The target is a PqqD family protein from Eubacteriales, or possibly one domain of it: MKIKDGFIYRQVAGQHVVIPVGENIADFNGIVNLNETAAFMWLKLQEGSSQEQLVAALQNEFDVDAQQALQDVAAFVQDLRELKAIADE

The starting binder is a nanobody, numbered sequentially along its chain: EVQLVESGGGLVQPGGSLRLSCAASGYDFSSYEMGWYRQAPGKGREFVAAIDTDGDTDYADSVKGRFTISRDNSKNTVYLQMNSLRAEDTAVYYCAAIGGIAIRIVYWGQGTQVTVSS

Computed backbone of the complex, before any changes:
């Protein structure tokens, strides 16, 4: 899984924000706000990651157990698929 | 894809009324919190009103008692009834839909102009 082209991550005034650019503006006129764990996962997916790798990375960086990490990653991936923000290459 | 189309803006005299509508498509309307924001010339976008999935409402202090947000899930539409309009209400009004499970996704409409002038 990897973040598609056409999304920019910014940190503005302590807020983690994702903005569509280019052709994605026509499909998504909006803004995504990310908390700390979501921002971490977004940045990992910019480099590319499997869901299992993302769960492991989340547990290594944050104080979360395996069940919570699985749920957080699943919800995050579902939200990104709704946005059409990920490619499964 | 989520689309929000505002309508009902215009020129109105102080003390007058307008009703804004926002037609939504591309998502399960009943599952999203809906809201109205506005942006006056030279200012940032500010919160006006919100209505959650249970129908509970919230308003900015500057509009309480004058504006009423409502939703009609059968028509996929959110409304803003604006009464007792004042010059400071002049702005572009934006419909917003707020979604996401793990992240906060805010979808915006293109906006409708409201001008309050004698």
């Amino acid at each position: 899984m990897k973040i598609k082209d056409g999304f920019i991550y910014r940190q503005v005034a302590g807020q983690h924000v994702v903005i569509p650019v280019g052709e994605n503006i026509a499909d998504f006129n909006g803004i995504v706000n990310l908390n700390e764990t979501a921002a971490f996962m977004w940045l990992k997916l910019q480099e590319g990651s499997s869901q299992e790798q993302l769960v492991a990375a989340l547990q290594n960086e944050f104080d979360v157990d395996a069940q919570q990490a699985l749920q957080d990653v699943a919800a995050f991936v579902q939200d990104l698929r709704e946005l059409k923000a990920i490619a499964d290459e | 894809e989520v689309q929000l189309v505002e309508s009902g803006g215009g020129l109105v005299q102080p003390g007058g009324s307008l009703r804004l509508s926002c037609a939504a498509s591309g998502y399960d309307f009943s599952s999203y919190e809906m809201g109205w924001y506005r942006q006056a010339p030279g200012k940032g976008r500010e919160f006006v009103a919100a209505i959650d999935t249970d129908g509970d409402t919230d308003y900015a202090d500057s509009v309480k008692g004058r504006f009423t947000i409502s939703r009609d899930n059968s028509k996929n539409t959110v409304y803003l009834q604006m009464n007792s309009l004042r010059a400071e209400d002049t702005a572009v009004y934006y419909c917003a839909a707020i979604g996401g499970i793990a992240i906060r996704i805010v979808y915006w409409g293109q906006g409708t102009q409201v001008t309050v002038s004698s």

All structures and binding outcomes here are computed predictions, and none comes from an assay.

## Design 1

We mutate the binder's CDR3: Ile103 to Leu, Ile105 to Leu and Tyr107 to Arg. On the target, Ile103 sits against Val32, Leu34, Phe76 and Asp79, Ile105 against Phe28, Val32 and Leu83, and Tyr107 against Phe28. After these mutations, predicted affinity is lower. No reliable pose emerges to show why, and the starting sequence remains the baseline.

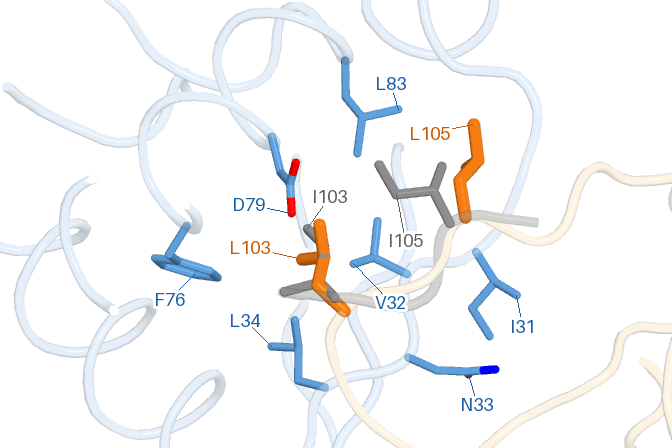
Ile103 to Leu and Ile105 to Leu near target Val32, Phe76 and Leu83, with old side chains gray, new ones orange and target residues blue. Each close-up shows one of several predicted models, with close polar atoms joined by dashes; the text follows the consensus of the predictions, so the two can differ.

## Design 2

Ile101 to Arg accompanies Ile105 to Leu. Ile101 rests on Ala75 and Gln78 of a target helix, its backbone hydrogen-bonded to Asp79. In this model, the pair appears to weaken binding. The placement is uncertain, though arginine may be a poor substitute for a compact hydrophobic contact.

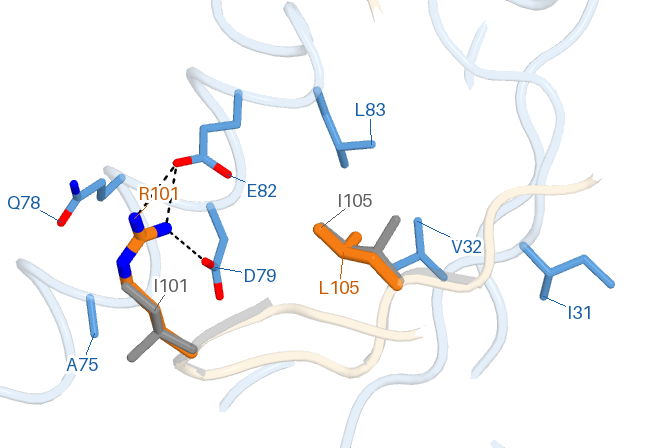
Ile101 to Arg and Ile105 to Leu near target Val32, Ala75, Gln78 and Leu83.

## Design 3

Ile101 to Lys changes the same helix contact, while Arg104 to Thr changes a residue whose backbone pairs with target Asn33. The variant is expected to fall short of the baseline. It has no dependable pose. Again a positive charge at 101 could be unwelcome, but the threonine may equally be responsible.

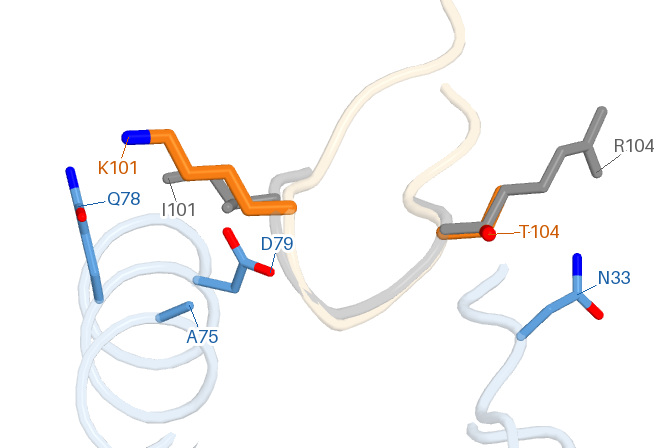
Ile101 to Lys and Arg104 to Thr near target Asn33, Ala75 and Gln78.

## Design 4

Next come Ile103 to Phe and Tyr107 to Leu. Ile103 lies between the target's strand and helix, and Tyr107 touches target Phe28. The predicted binding outlook is negative. The model cannot settle on a complex; perhaps a rigid ring is too bulky for the space around 103.

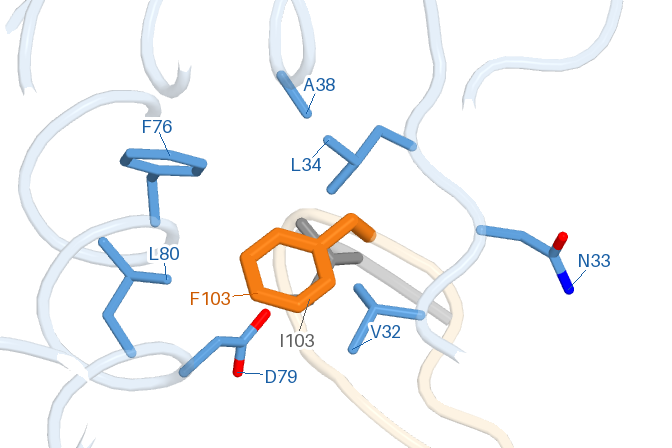
Ile103 to Phe among target Val32, Leu34, Phe76 and Asp79.

## Design 5

The mutations are Ala102 to Ile, Ile105 to Lys and Val106 to Ser. Ala102 touches target Ala75 and Phe76, Ile105 covers the Phe28 patch, and Val106 pairs backbones with target Ile31. Computed affinity drops. With no trustworthy pose, I can only suspect the cost of putting lysine's charge on a hydrophobic surface.

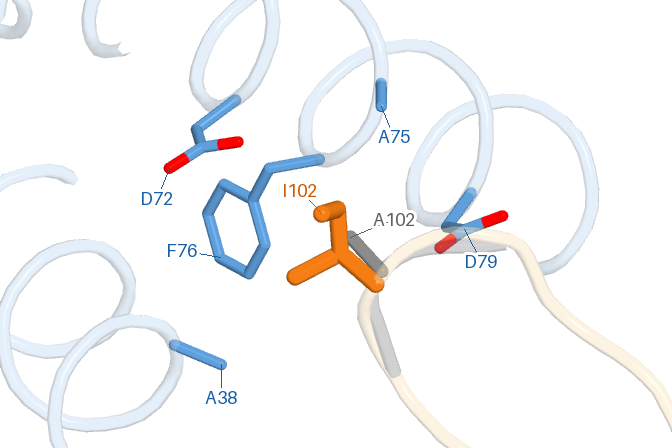
Ala102 to Ile beside target Ala75, Phe76 and Asp79.

## Design 6

Gly100 to Ser is paired with Arg104 to Lys. Gly100 only grazes target Asp79, and Arg104 bonds to target Asn33 through its backbone. In the model, the binder appears worse for these changes. Its position is unresolved, and the original contacts do not explain why such mild substitutions should matter.

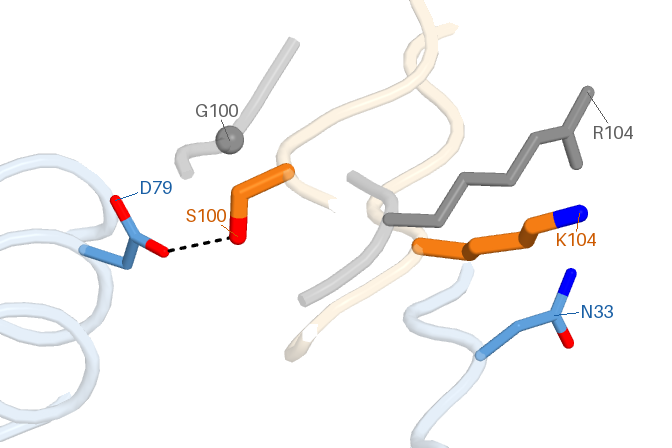
Gly100 to Ser and Arg104 to Lys near target Asp79 and Asn33.

## Design 7

Here we have Ala102 to Tyr, Arg104 to Thr and Val106 to His. Ala102 faces the target helix, while the other two pair with the target strand at Asn33 and Ile31. This variant is expected to bind less well than the baseline. No convincing pose results. Any side chain might preserve backbone pairing in principle, but these may favor another loop shape.

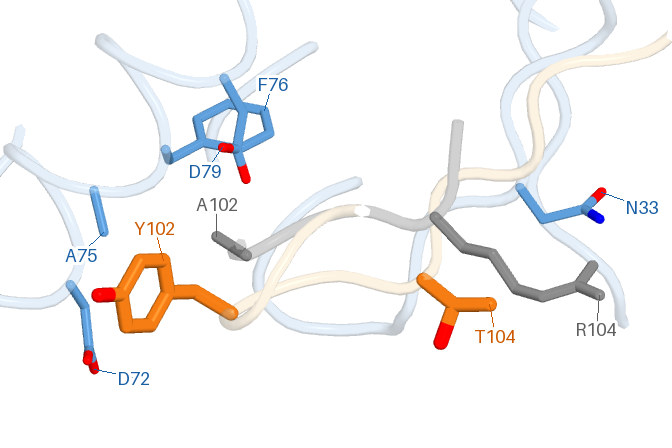
Ala102 to Tyr and Arg104 to Thr near target Asn33, Ala75 and Phe76.

## Design 8

We combine Ile103 to Leu with Tyr107 to Arg, replacing the contacts between the target's strand and helix and at its Phe28. The predicted binding outlook is strongly positive, and this becomes the baseline.

Leu103 keeps isoleucine's neighbors and the backbone bond to target Asp79, and Arg107 still lies on target Phe28. Binder Ile105 now reaches target Asp79, while binder Val106 and framework Trp108 settle against target Ile31. The loop seems to seat more snugly, though neither mutation can take the credit alone. Design 1 differs only by Ile105 to Leu, so that mutation is predicted to be harmful in this background.

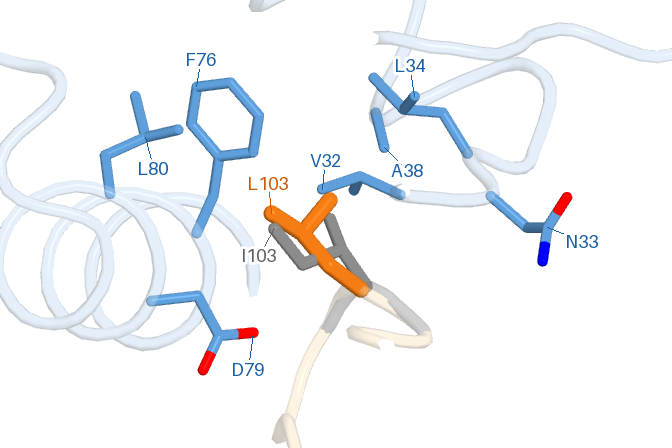
Ile103 to Leu among target Val32, Leu34, Phe76 and Asp79.

## Design 9

On the new baseline, Leu103 to Ser alters the contact with target Val32, Leu34 and Phe76, and Arg104 to Ile alters the partner of target Asn33. Afterwards, predicted affinity is much lower. The binder finds no clear placement. Small, polar serine would probably leave the hydrophobic groove underfilled.

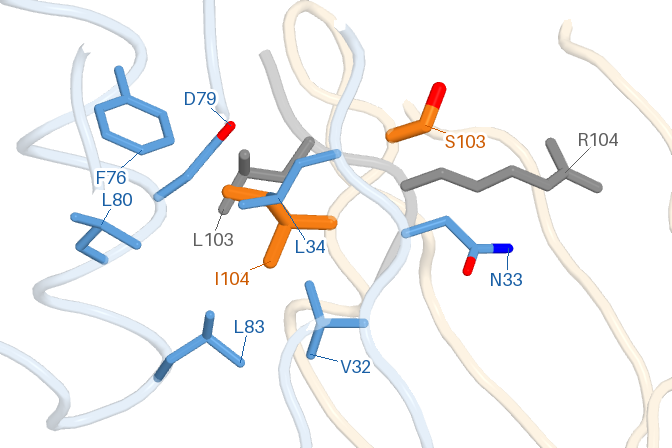
Leu103 to Ser and Arg104 to Ile near target Val32, Asn33, Leu34 and Phe76.

## Design 10

Tyr32 to Glu, in CDR1, joins Ile105 to Val and Arg107 to Lys. Tyr32 just brushes target Glu82, and the other two share target Phe28. In this model, binding appears far weaker. The pose is unreliable, but the new glutamate could repel target Glu82, and valine offers less surface for packing.

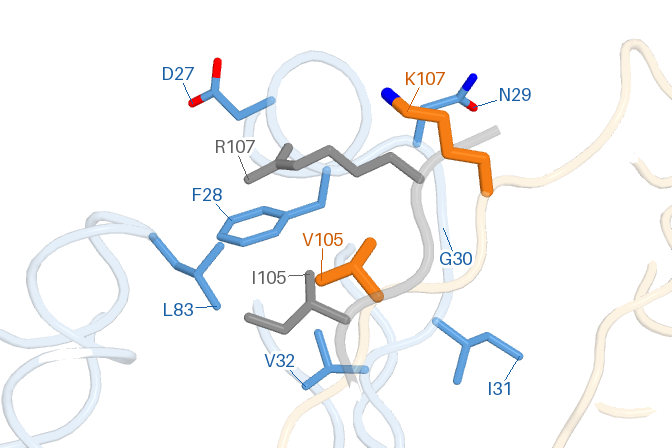
Ile105 to Val and Arg107 to Lys near target Phe28, Val32 and Leu83.

## Design 11

Gly100 to Arg and Arg104 to Ser change the residues beside target Asp79 and Asn33, respectively. The variant is expected to fall far short of the baseline. No credible complex forms in the model. The nearby acid is evidently no guarantee that arginine will help, and glycine's flexibility may matter more.

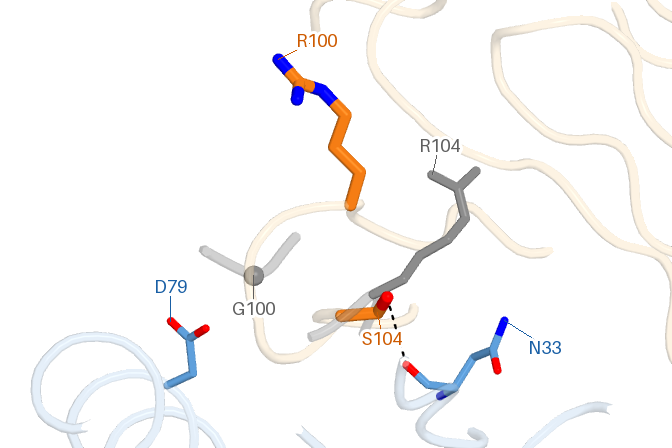
Gly100 to Arg and Arg104 to Ser near target Asp79 and Asn33.

## Design 12

We try Ala102 to Leu, Leu103 to Glu and Arg107 to Phe. The first two positions touch target Phe76 and bond to Asp79 through their backbones; the third touches target Phe28. The computed outlook for binding is strongly negative. The pose is undetermined, but Glu103 is a natural suspect, since it would bury an acid beside target Asp79.

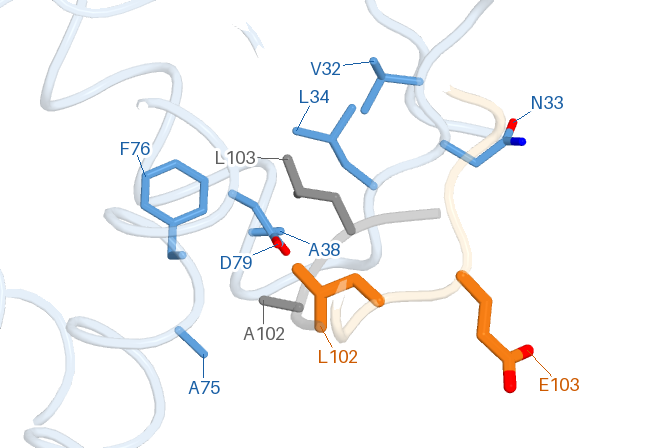
Ala102 to Leu and Leu103 to Glu, laid onto the earlier design's pose, near target Leu34, Phe76 and Asp79.

## Design 13

Gly100 to Ala and Ala102 to Pro both lie by target Asp79, which Gly100 skims and the Ala102 backbone hydrogen-bonds to. With these mutations, predicted affinity falls sharply. There is no firm pose to inspect. Proline has no amide hydrogen to offer an aspartate, and both changes restrict the backbone.

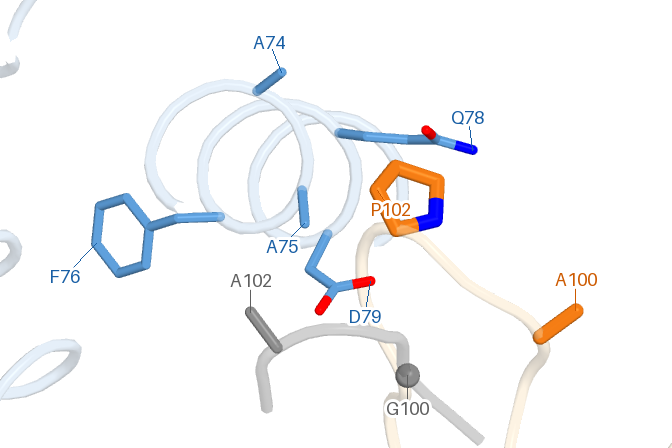
Gly100 to Ala and Ala102 to Pro, laid onto the earlier design's pose, near target Ala75, Phe76 and Asp79.

## Design 14

The mutations are Tyr32 to His, Ala102 to Leu and Ile105 to Leu. On the target, Tyr32 has a marginal contact with Glu82, Ala102 meets Ala75 and Phe76, and Ile105 meets Phe28, Val32, Asp79 and Leu83. In this model, the set appears to improve binding, and it becomes the baseline.

His32 has no persistent target contact. Leu102 presents more hydrophobic surface to the same helix residues and keeps its backbone bond. Leu105 trades target Asp79 for Glu82, and binder Arg107 gains a salt bridge to Glu82. The changes probably cooperate, since Leu105 was unfavorable without the other two.

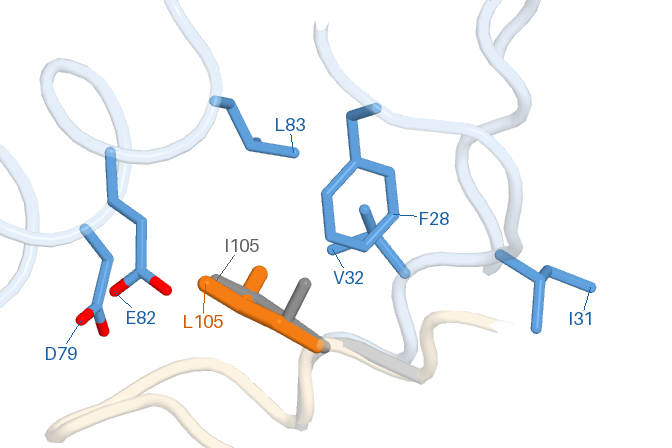
Ile105 to Leu among target Phe28, Val32, Glu82 and Leu83.

## Design 15

Leu102 to Asn, Leu103 to Ile and Val106 to Met change the pair of leucines on target Phe76 and the valine on target Ile31. The variant is expected to bind far less well than the baseline. Its placement is doubtful. Asparagine gives up hydrophobic character, and restoring isoleucine may undo part of the fit gained in design 8.

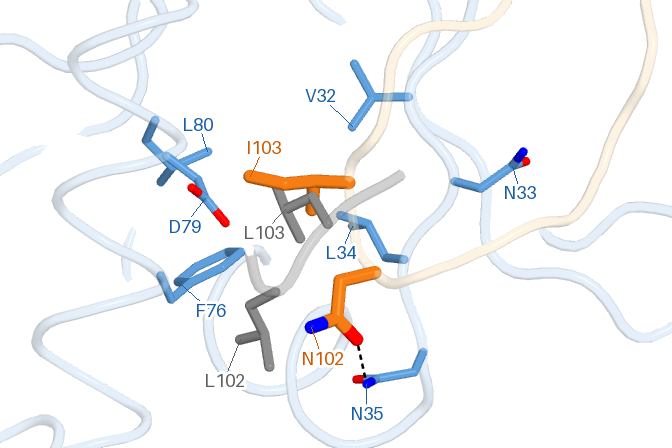
Leu102 to Asn and Leu103 to Ile near target Val32, Leu34, Phe76 and Asp79.

## Design 16

Arg104 to Asp comes with Leu105 to Val. Arg104 now rests on target Asn33 as well as pairing with its backbone, and Leu105 spans target Phe28, Val32, Glu82 and Leu83. The predicted binding outlook is strongly negative.

Asp104 keeps its contacts and even adds a hydrogen bond to Asn33. Val105, however, no longer reaches Glu82, and the salt bridge from binder Arg107 disappears. That loss may outweigh the new bond, and the added negative charge may also suit this acidic site poorly.

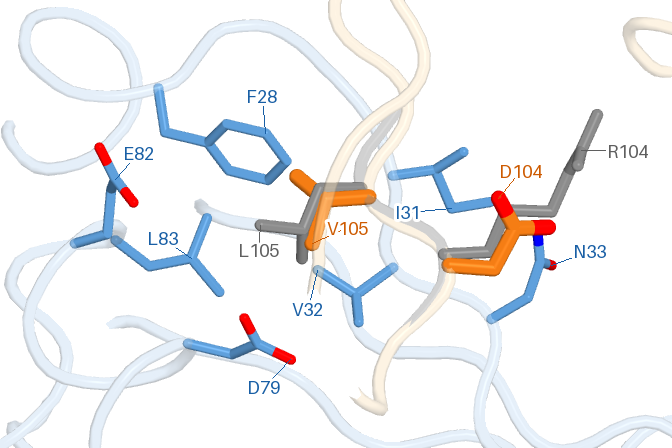
Arg104 to Asp and Leu105 to Val near target Phe28, Asn33, Glu82 and Leu83.

## Design 17

Leu103 to Glu and Arg104 to Phe replace the groove contact at target Phe76 and the residue lying on target Asn33. After these changes, computed affinity is much lower. The model gives no secure pose. As in design 12, an acid in the hydrophobic groove is a plausible cause, though it is never tested alone.

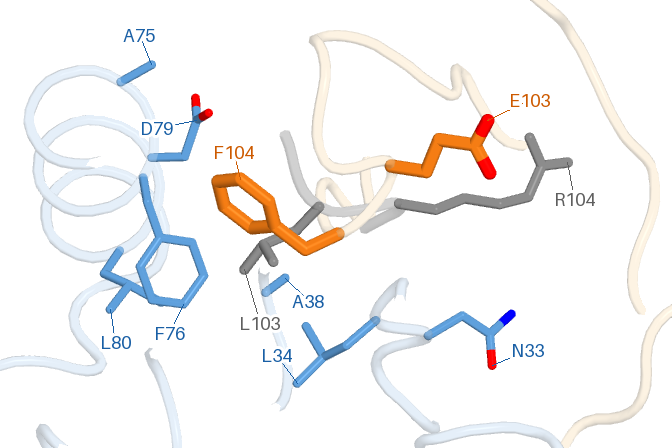
Leu103 to Glu and Arg104 to Phe near target Asn33, Leu34, Phe76 and Asp79.

## What the target wants

The best overall is design 14, which carries Tyr32 to His, Ala102 to Leu, Ile103 to Leu, Ile105 to Leu and Tyr107 to Arg. It is predicted to bind far better than the starting nanobody, with moderate confidence in the interface.

Its sequence is: EVQLVESGGGLVQPGGSLRLSCAASGYDFSSHEMGWYRQAPGKGREFVAAIDTDGDTDYADSVKGRFTISRDNSKNTVYLQMNSLRAEDTAVYYCAAIGGILLRLVRWGQGTQVTVSS

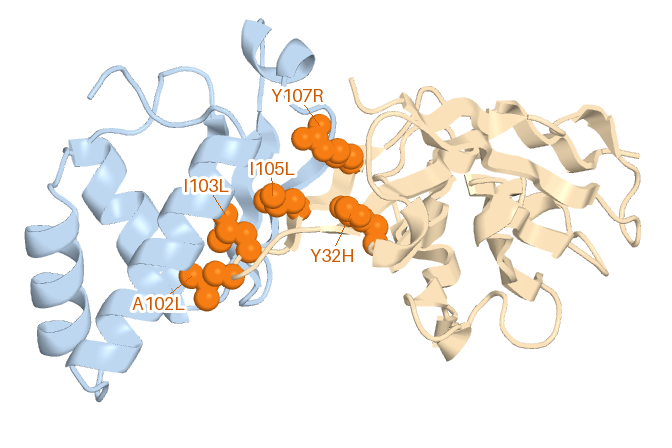
The whole final complex, with the target pale blue, the binder pale orange and side chains that differ from the start as orange spheres.

The predictions favor a CDR3 that runs along the target's strand while laying hydrophobic side chains against its helix. The backbones of binder Arg104, Val106 and framework Trp108 pair with target Asn33, Ile31 and Asn29, and those of binder residues 101 to 103 bond to target Asp79.

Among binder side chains, the favored set is aliphatic: Ile101 on target Ala75 and Gln78, Leu102 on Ala75 and Phe76, Leu103 between Val32, Leu34 and Phe76, and Leu105 on Phe28, Val32 and Leu83, this last only alongside the changes at 32 and 102. Binder position 107 suits arginine, which can lie on target Phe28, bond to the Asp27 backbone and bridge to Glu82.

The predictions argue against charged or small polar residues at the aliphatic positions, proline at 102 and a shorter side chain at 105. Binder Gly100, Arg104 and Val106 are best kept, since every design replacing them fares worse. All these mutations come in combinations, so the warnings are inferences about individual positions.